A lone tyrosine is the only aromatic residue at this site on a minor capsid protein from Bacillales. It sits on a surface of strands and loops that mixes leucines and other nonpolar residues with polar and charged ones.

The target sequence: MPSDFIDDMANHLEAKFTLFDSFSVDVLPEDLNAITIRRTPAAPLERYLDDSRDWIIAFQILVKHQNQGQAIDTMNQLTIYLDELGPNAVTSADGSYQFIKSEIYTMPLLVEKDSRGSYIYSALFNATITKN

The starting design, a helical minibinder of 93 residues: MTNVEVIEELVEELEQIFEDNRDLSKEEVVLMLIELIDEVARKYRKNPEIKEQAGQIKAVALFYFYESKDLAEFERKFVEKARELLEEFKRQQ

The two are predicted to dock like this:
């Protein structure tokens, strides 16, 4: 599986935006303010695309922040950018794939306000890549 | 079926998955939940309200899958939030 894609996307987003934090991968940190990107568990869908080398990678972004407006603004910024991101926008660090596109699967949702008062928003995305 | 009836049935079926599979791992159960949610989203792909609501339920499932220590905690937190989402959906209709 292309674990490199998640790192490449995180690096791309950090280069594109001035975010309040860098991305954590997989684990939502205990910090009051954090940004996380991670793959979601899913049944493989790659054989139902038009090209057998094409893969859909489902991933989640979580934005946690003490200030609700900051959490919302950050998530919306990322969502708008990712929703029609086109070919080659994300560069594969090891050349193992070509980025084709990403798009929103579901809009940002307030999932929880945690015990310390931080607001946690989630959005789901699909990325399409072609394996080299 | 109305939009509410579709989502209510989905939530009830998701609850049933936990009840029927108490011996399975959290990881096995979340895959069953996601499969059902995705099936509803595909069936109603031309209905943006149902598709978005299914996506919200999926986002909650994925969040609590990772944030819960075991299946029991996952069930409790997910079901509580899924029912909350259903009630909010009803008010929007």
């Amino acid at each position: 599986m292309p674990s490199d894609f998640i790192d490449d996307m995180a690096n791309h987003l950090e280069a594109k935006f001035t975010l309040f934090d860098s991305f954590s991968v997989d684990v939502l940190p205990e910090d009051l303010n954090a940004i996380t990107i991670r793959r979601t568990p899913a049944a493989p869908l790659e054989r139902y695309l038009d090209d057998s080398r094409d893969w859909i990678i489902a991933f989640q972004i979580l934005v946690k922040h003490q200030n609700q407006g900051q959490a919302i603004d950050t998530m919306n910024q990322l969502t708008i950018y990712l929703d029609e991101l086109g070919p080659n926008a994300v560069t594969s660090a090891d050349g193992s794939y070509q980025f084709i596109k990403s798009e929103i699967y579901t809009m940002p949702l307030l999932v929880e306000k945690d015990s310390r008062g931080s607001y946690i928003y989630s959005a789901l995305f699909n990325a399409t890549i072609t394996k080299n | 079926m109305t939009n509410v009836e579709v989502i209510e049935e989905l939530v009830e079926e998701l609850e049933q998955i936990f009840e029927d599979n108490r011996d399975l791992s959290k990881e096995e159960v979340v895959l069953m939940l996601i499969e059902l949610i995705d099936e509803v989203a595909r069936k109603y792909r031309k209905n943006p309200e149902i598709k978005e609501q299914a996506g919200q339920i999926k986002a909650v499932a994925l969040f609590y899958f990772y944030e819960s220590k075991d299946l029991a905690e996952f069930e409790r937190k997910f079901v509580e939030k899924a029912r909350e989402l259903l009630e909010e959906f009803k008010r929007q209709q």

All structures and outcomes here come from computational prediction, and none is measured. Each candidate makes one or two swaps in the binder and is compared with the working design, the best version up to that point. Swaps carry forward only when a candidate improves on it.

Compared with the starting design, does Gln56 to Arg improve binding?

Prediction: No, binding is on a par. On the binder's third helix, glutamine and arginine both lie against the target's Leu109, probably through the carbon stretch of their side chains. The binder's Glu52 loses a hydrogen bond to the target's Thr106 with no apparent cost.

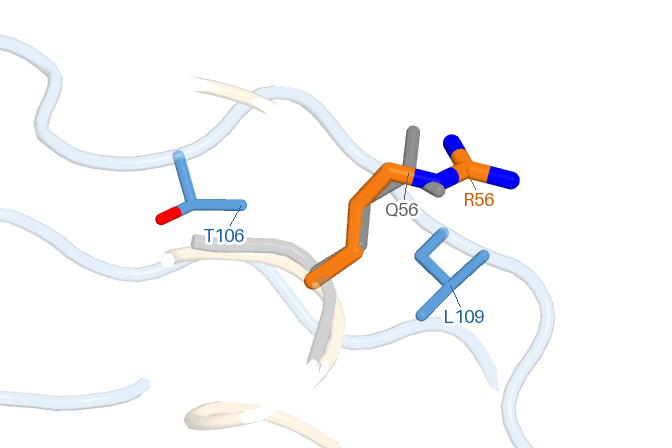
Gln56 to Arg beside the target's Thr106 and Leu109, with the old side chain gray, the new one orange and target residues blue. Dashes in these pictures mark polar contacts in a single prediction; a bond that most other predictions lack is treated as absent in the text.

Does Glu67 to Trp hurt binding?

Prediction: Yes, it hurts. The glutamate, on the third helix, only grazes the target's Leu28 and Arg38. The tryptophan cannot be placed reliably, so the contacts do not explain the decline.

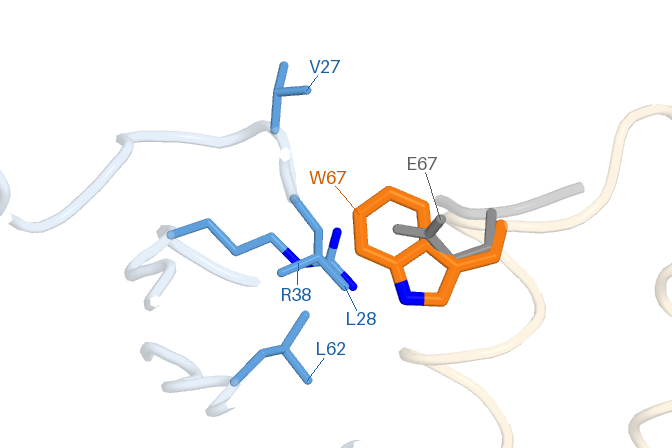
Glu67 to Trp, with the target's Val27, Leu28, Arg38 and Leu62.

Would Ala59 to Ile make a stronger or weaker binder?

Prediction: Much stronger, and this becomes the working design. From the middle of the third helix, alanine reaches only the target's Leu124, while isoleucine also meets its Thr106, Leu109 and Ser122. The larger nonpolar side chain probably fills space left open against the strands, outweighing some hydrogen bonds lost elsewhere.

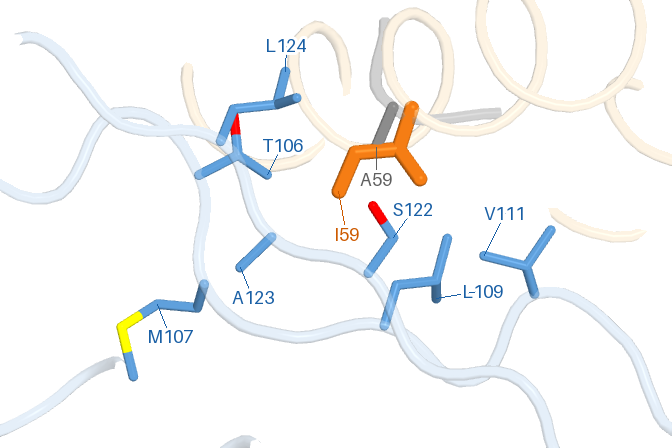
Ala59 to Ile among the target's Thr106, Leu109, Ser122 and Leu124.

Does the candidate with Glu52 to Asn and Phe63 to Ala bind better than the working design?

Prediction: No, binding declines sharply. Both swaps are on the third helix. Glu52 rests on the target's Met107 and hydrogen-bonds to its backbone, whereas asparagine just brushes the target's Thr106. Phe63 nestles among the target's Leu62, Val111, Glu112 and Ile120, a patch alanine hardly reaches. Losing the ring is a plausible cause, but the two effects cannot be separated.

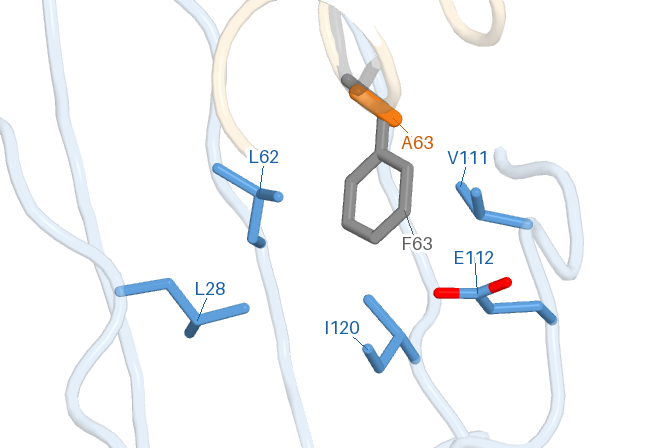
Phe63 to Ala, with the target's Leu62, Val111, Glu112 and Ile120.

Do Arg22 to Glu and Ile59 to Ala together hurt binding?

Prediction: Yes, badly. Binder position 22 lies in a loop and has no lasting contact with the target in either form. Alanine at 59 again reaches only the target's Leu124. Since this undoes a swap that gives a large gain alone, the missing isoleucine is the likely cause.

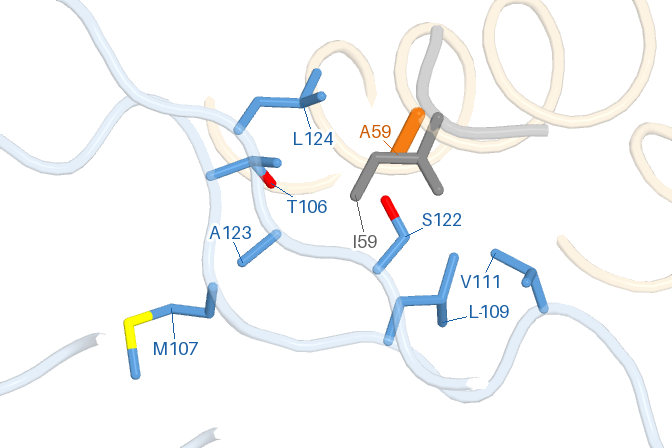
Ile59 to Ala, facing the target's Thr106, Leu109, Ser122 and Leu124.

With Gln56 to Asn, is the binder stronger or weaker?

Prediction: Neither; it is comparable to before. The shorter amide still lies against the target's Leu109. The binder's Glu52 lets go of the target's Met107, while new contacts at the target's Pro41 and Ala42 may compensate.

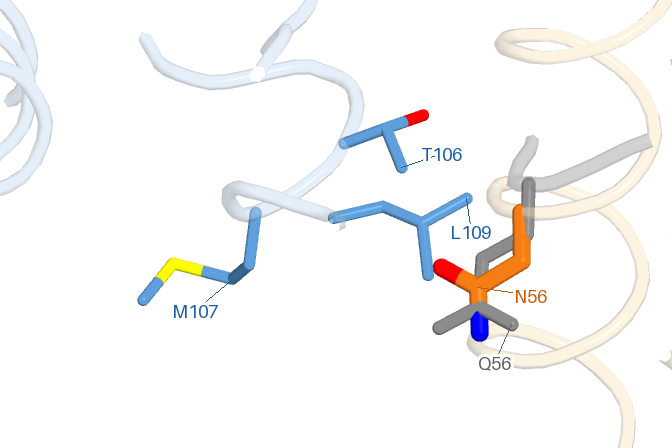
Gln56 to Asn near the target's Thr106, Met107 and Leu109.

Does pairing Asp38 to Ala with Ile59 to Val improve on the working design?

Prediction: No, binding declines. On the second helix, Asp38 hydrogen-bonds to the target's Tyr105; alanine cannot, and sits against the target's Glu46 instead. Valine keeps isoleucine's partners with one carbon fewer. The lost bond, a looser fit or both could be responsible, and a new salt bridge from the binder's Lys58 to that glutamate does not make up the difference.

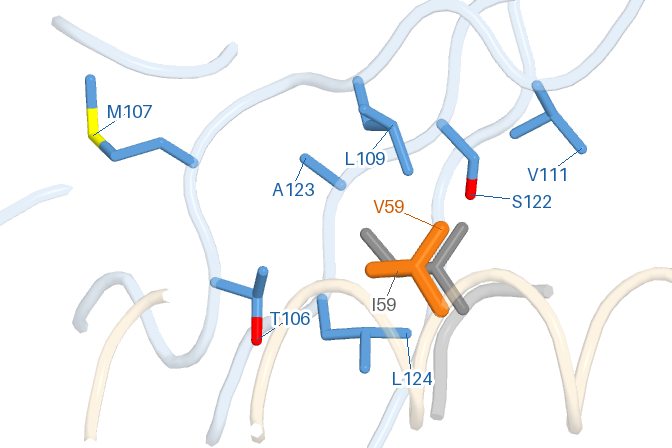
Ile59 to Val, with the target's Thr106, Leu109, Ser122 and Leu124.

Is Ile34 to Val harmful to binding?

Prediction: No, binding is essentially unchanged. Isoleucine on the second helix leans on Pro41 in a target loop, and the shorter valine only skims it. Close packing from this position seems to matter little.

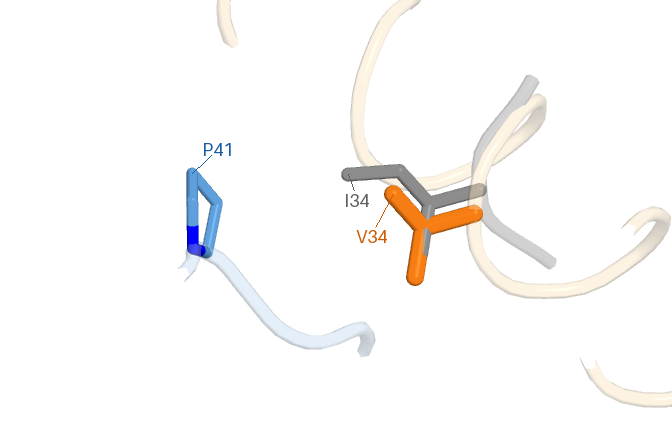
Ile34 to Val next to the target's Pro41.

Would Leu85 to Phe leave the binder stronger or weaker?

Prediction: Weaker. Either side chain reaches from the fourth helix to the target's Leu109, so the contacts offer no clear explanation. The larger, rigid ring may fit the space less comfortably than leucine.

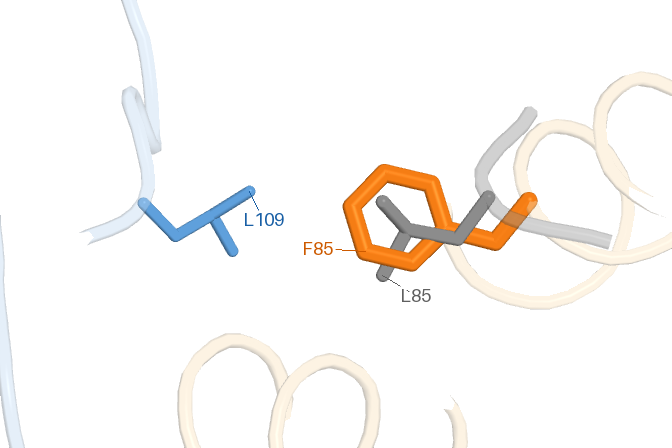
Leu85 to Phe beside the target's Leu109.

Relative to the working design, do Phe63 to Gln and Glu67 to Gln improve binding?

Prediction: No, binding falls steeply. Gln63 keeps contact with the target's Val111 but loses its Leu62 and Ile120. Both new glutamines hydrogen-bond to the target's Glu112, while the binder's Tyr64 stops doing so. Polar bonds, which compete with water, may be a poor trade for a ring covering nonpolar surface, though neither swap is tested alone.

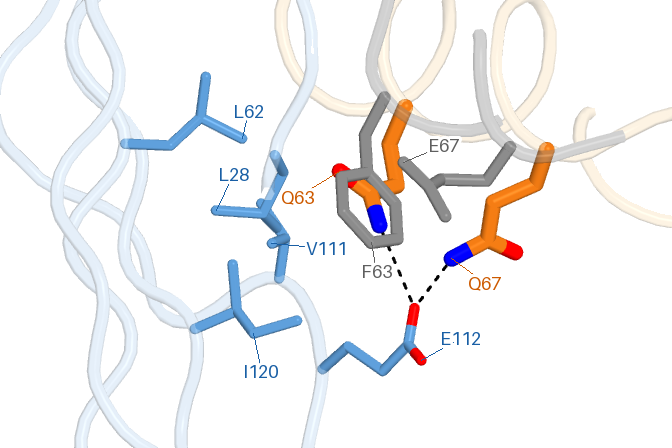
Phe63 to Gln and Glu67 to Gln, with the target's Leu28, Leu62, Val111, Glu112 and Ile120.

Does binding suffer with Leu31 to Glu?

Prediction: No, it stays about the same. Leucine on the second helix touches the target's Pro41, while glutamate finds no steady partner, and the binder's Ile34 also loses that proline. This part of the interface appears tolerant, perhaps because the new charge can stay in water.

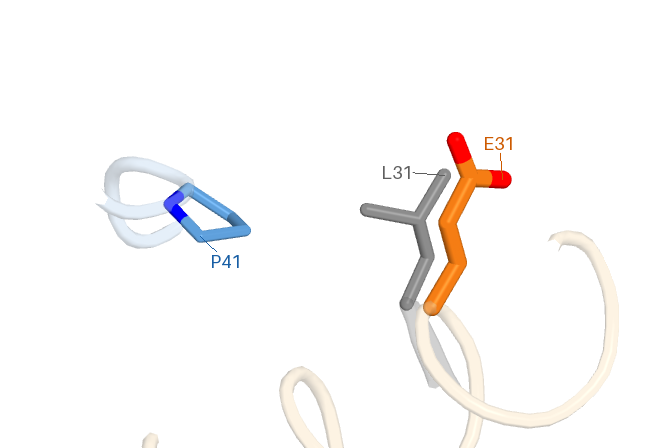
Leu31 to Glu near the target's Pro41.

If Gln56 to Ile is made, is the result a stronger or weaker binder?

Prediction: Much weaker. Isoleucine meets the target's Leu109, as glutamine does. The binder's Glu52 loses the target's Met107, but that also happens harmlessly with asparagine at 56, so the contacts do not account for the drop. Glutamine, arginine and asparagine all have polar ends and no branch next to the backbone, and either feature might matter.

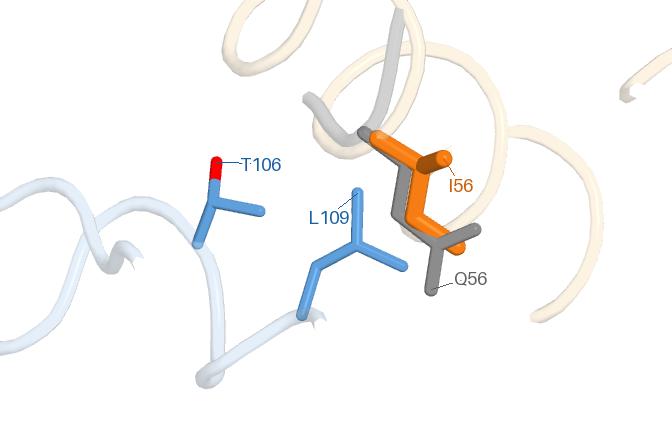
Gln56 to Ile, with the target's Thr106 and Leu109.

Does the Gly55 to Tyr version bind better than the working design?

Prediction: No, it binds far less well. Glycine on the third helix lightly touches the target's Thr106 and Leu124. Tyrosine presses against the target's Tyr105 and Thr106, but the binder's Glu52 and Leu62 lose the target's Met107 and Gln60, respectively. The bulky ring may keep the helix from settling against the strands.

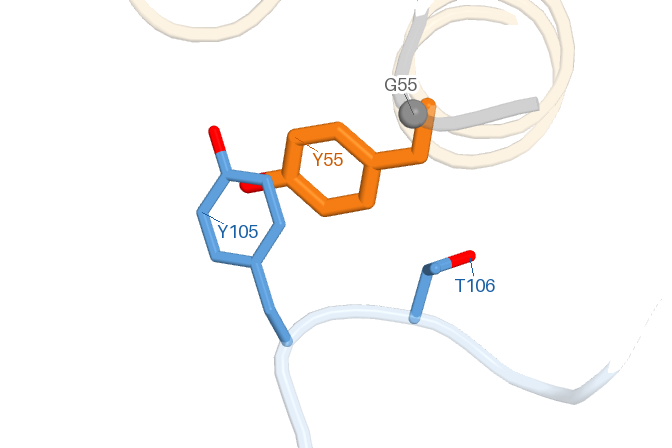
Gly55 to Tyr beside the target's Tyr105 and Thr106.

Does combining Ala41 to Val with Leu62 to Ser hurt binding?

Prediction: No, it helps, and both swaps join Ile59 in the working design. On the second helix, valine settles against the target's Tyr105, which alanine scarcely reaches. On the third, leucine lies against the target's Thr40, Pro41, Gln60 and Leu124, while serine leaves the last and only grazes the others. The binder's Val30, Leu31 and Phe65 gain contacts at the target's Pro41 and Ala42. Better cover for the tyrosine or more room for that loop could explain the gain, so the credit belongs to the pair.

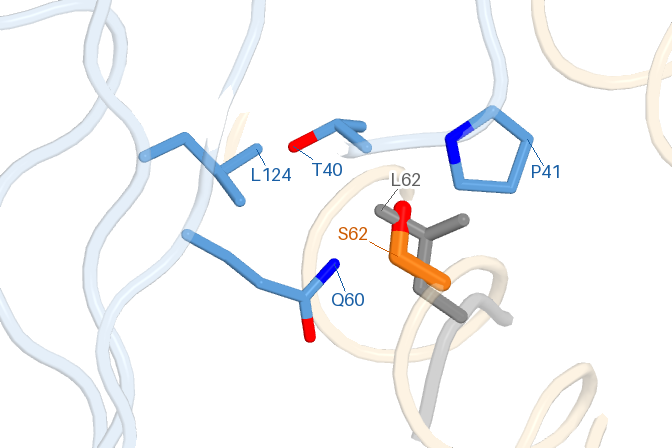
The binder's Leu62 to Ser, with the target's Thr40, Pro41, Gln60 and Leu124.

Would Ile59 to Pro strengthen or weaken the binder?

Prediction: Weaken it greatly. Proline keeps the target's Thr106 and Leu124 and adds a backbone hydrogen bond to its Gln60, but gives up its Leu109 and Ser122. The binder's Gln56 also parts from Leu109 on the target. Lacking the backbone hydrogen that helices rely on, proline probably distorts the third helix as well as filling less space.

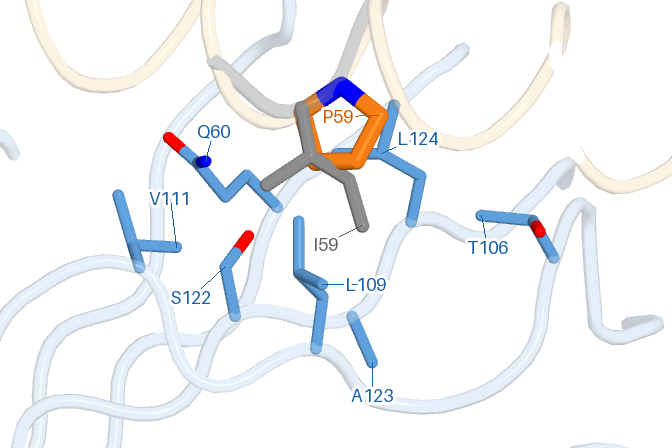
Ile59 to Pro among the target's Gln60, Thr106, Leu109, Ser122 and Leu124.

Against the working design, is binding improved by Ile34 to Val plus Tyr66 to Ala?

Prediction: No, the two are on a par. Valine here retains isoleucine's contact with the target's Pro41. Tyr66, on the third helix, lies along the target's Arg38 and hydrogen-bonds to the backbone of its Arg39. Alanine gives up nearly all of this, which suggests those contacts are dispensable here.

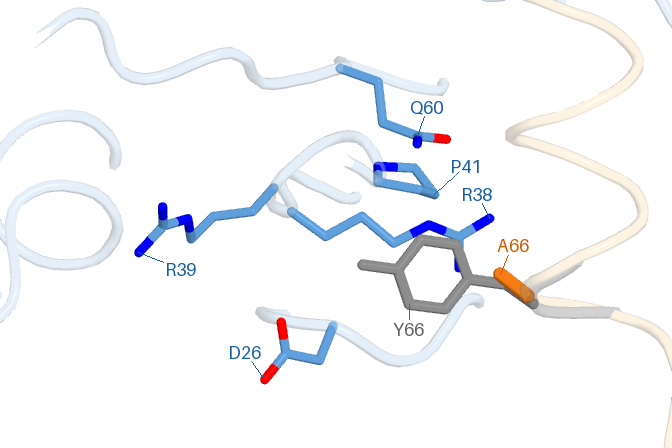
Tyr66 to Ala near the target's Asp26, Arg38, Arg39, Pro41 and Gln60.

Does Glu35 to Leu impair binding?

Prediction: No, there is essentially no change. Glutamate on the second helix just brushes the target's Ala43, and leucine makes no consistent contact. A nonpolar side chain presumably adds little without a surface to cover.

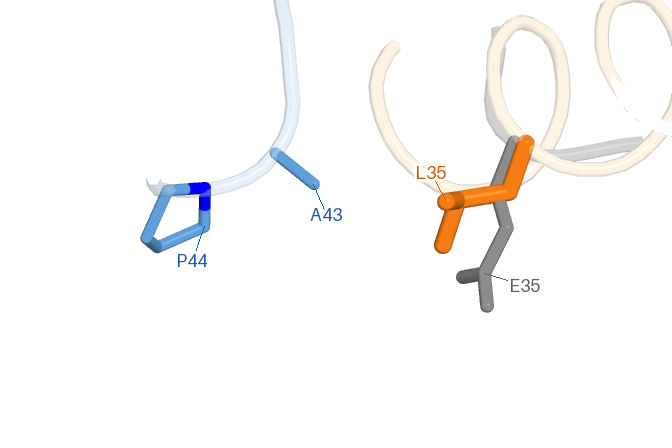
Glu35 to Leu, with the target's Ala43 and Pro44.

Is the binder stronger or weaker after Tyr64 to Phe?

Prediction: Neither; it is much as before. Removing the hydroxyl from this third-helix residue ends its hydrogen bond to the target's Glu112 and leaves only a glancing contact. Water may satisfy the glutamate about equally well.

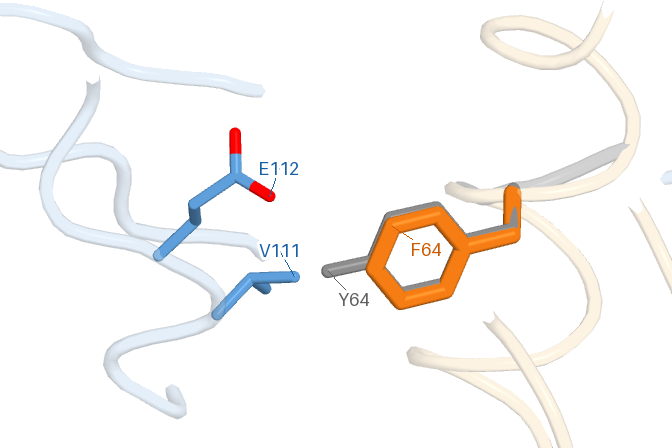
Tyr64 to Phe beside the target's Val111 and Glu112.

Does Leu31 to Gly give better binding than the working design?

Prediction: No, binding is about level. Leucine covers the target's Pro41 and Ala42, while glycine keeps only a faint touch on the latter. As with glutamate here, the result suggests that this leucine contributes little.

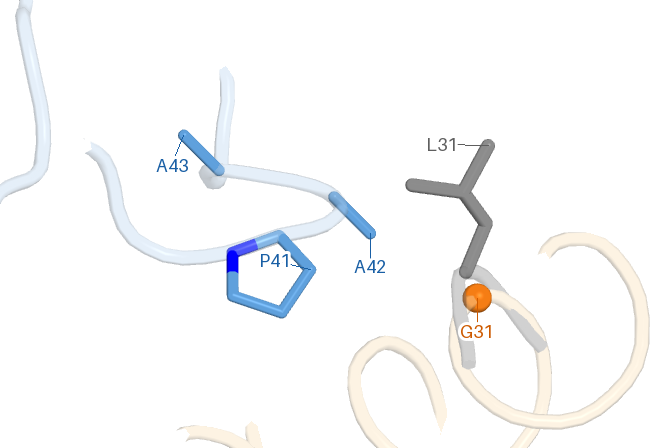
Leu31 to Gly near the target's Pro41, Ala42 and Ala43.

The best design overall carries Ala41 to Val, Ala59 to Ile and Leu62 to Ser. It is predicted to bind far better than the start, and its interface is modelled with confidence.

Its sequence: MTNVEVIEELVEELEQIFEDNRDLSKEEVVLMLIELIDEVVRKYRKNPEIKEQAGQIKIVASFYFYESKDLAEFERKFVEKARELLEEFKRQQ

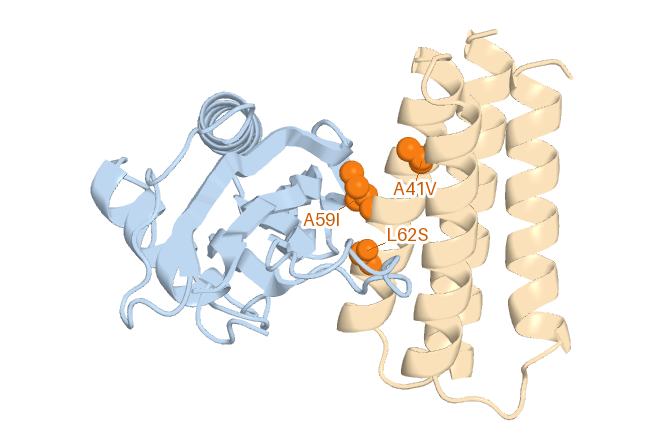
The whole final complex, with the target pale blue, the binder pale orange and side chains that differ from the start as orange spheres.

What does this target want from a binder?

The predictions favor a helix lying close against the target's strands, with nonpolar side chains sized to fit. The clearest case is isoleucine at binder position 59, spanning the target's Thr106, Leu109, Ser122 and Leu124. The binder's Phe63, over the target's Leu62, Val111 and Ile120, also looks central, although it is only replaced alongside other swaps. Valine at binder position 41, against the target's Tyr105, is favored together with a small serine at 62. The binder's Asp38, which hydrogen-bonds to that tyrosine, may be worth keeping too.

Elsewhere on the binder, the predictions favor glycine over tyrosine at 55, glutamine, asparagine or arginine at 56, and leucine at 85. Positions 31, 34, 35, 64 and 66 tolerate the swaps tried, even where contacts disappear. The choices to avoid, as modelled, are alanine or proline at 59, a bulky ring at 55, isoleucine at 56, tryptophan at 67, phenylalanine at 85 and, probably, a small or polar residue at 63.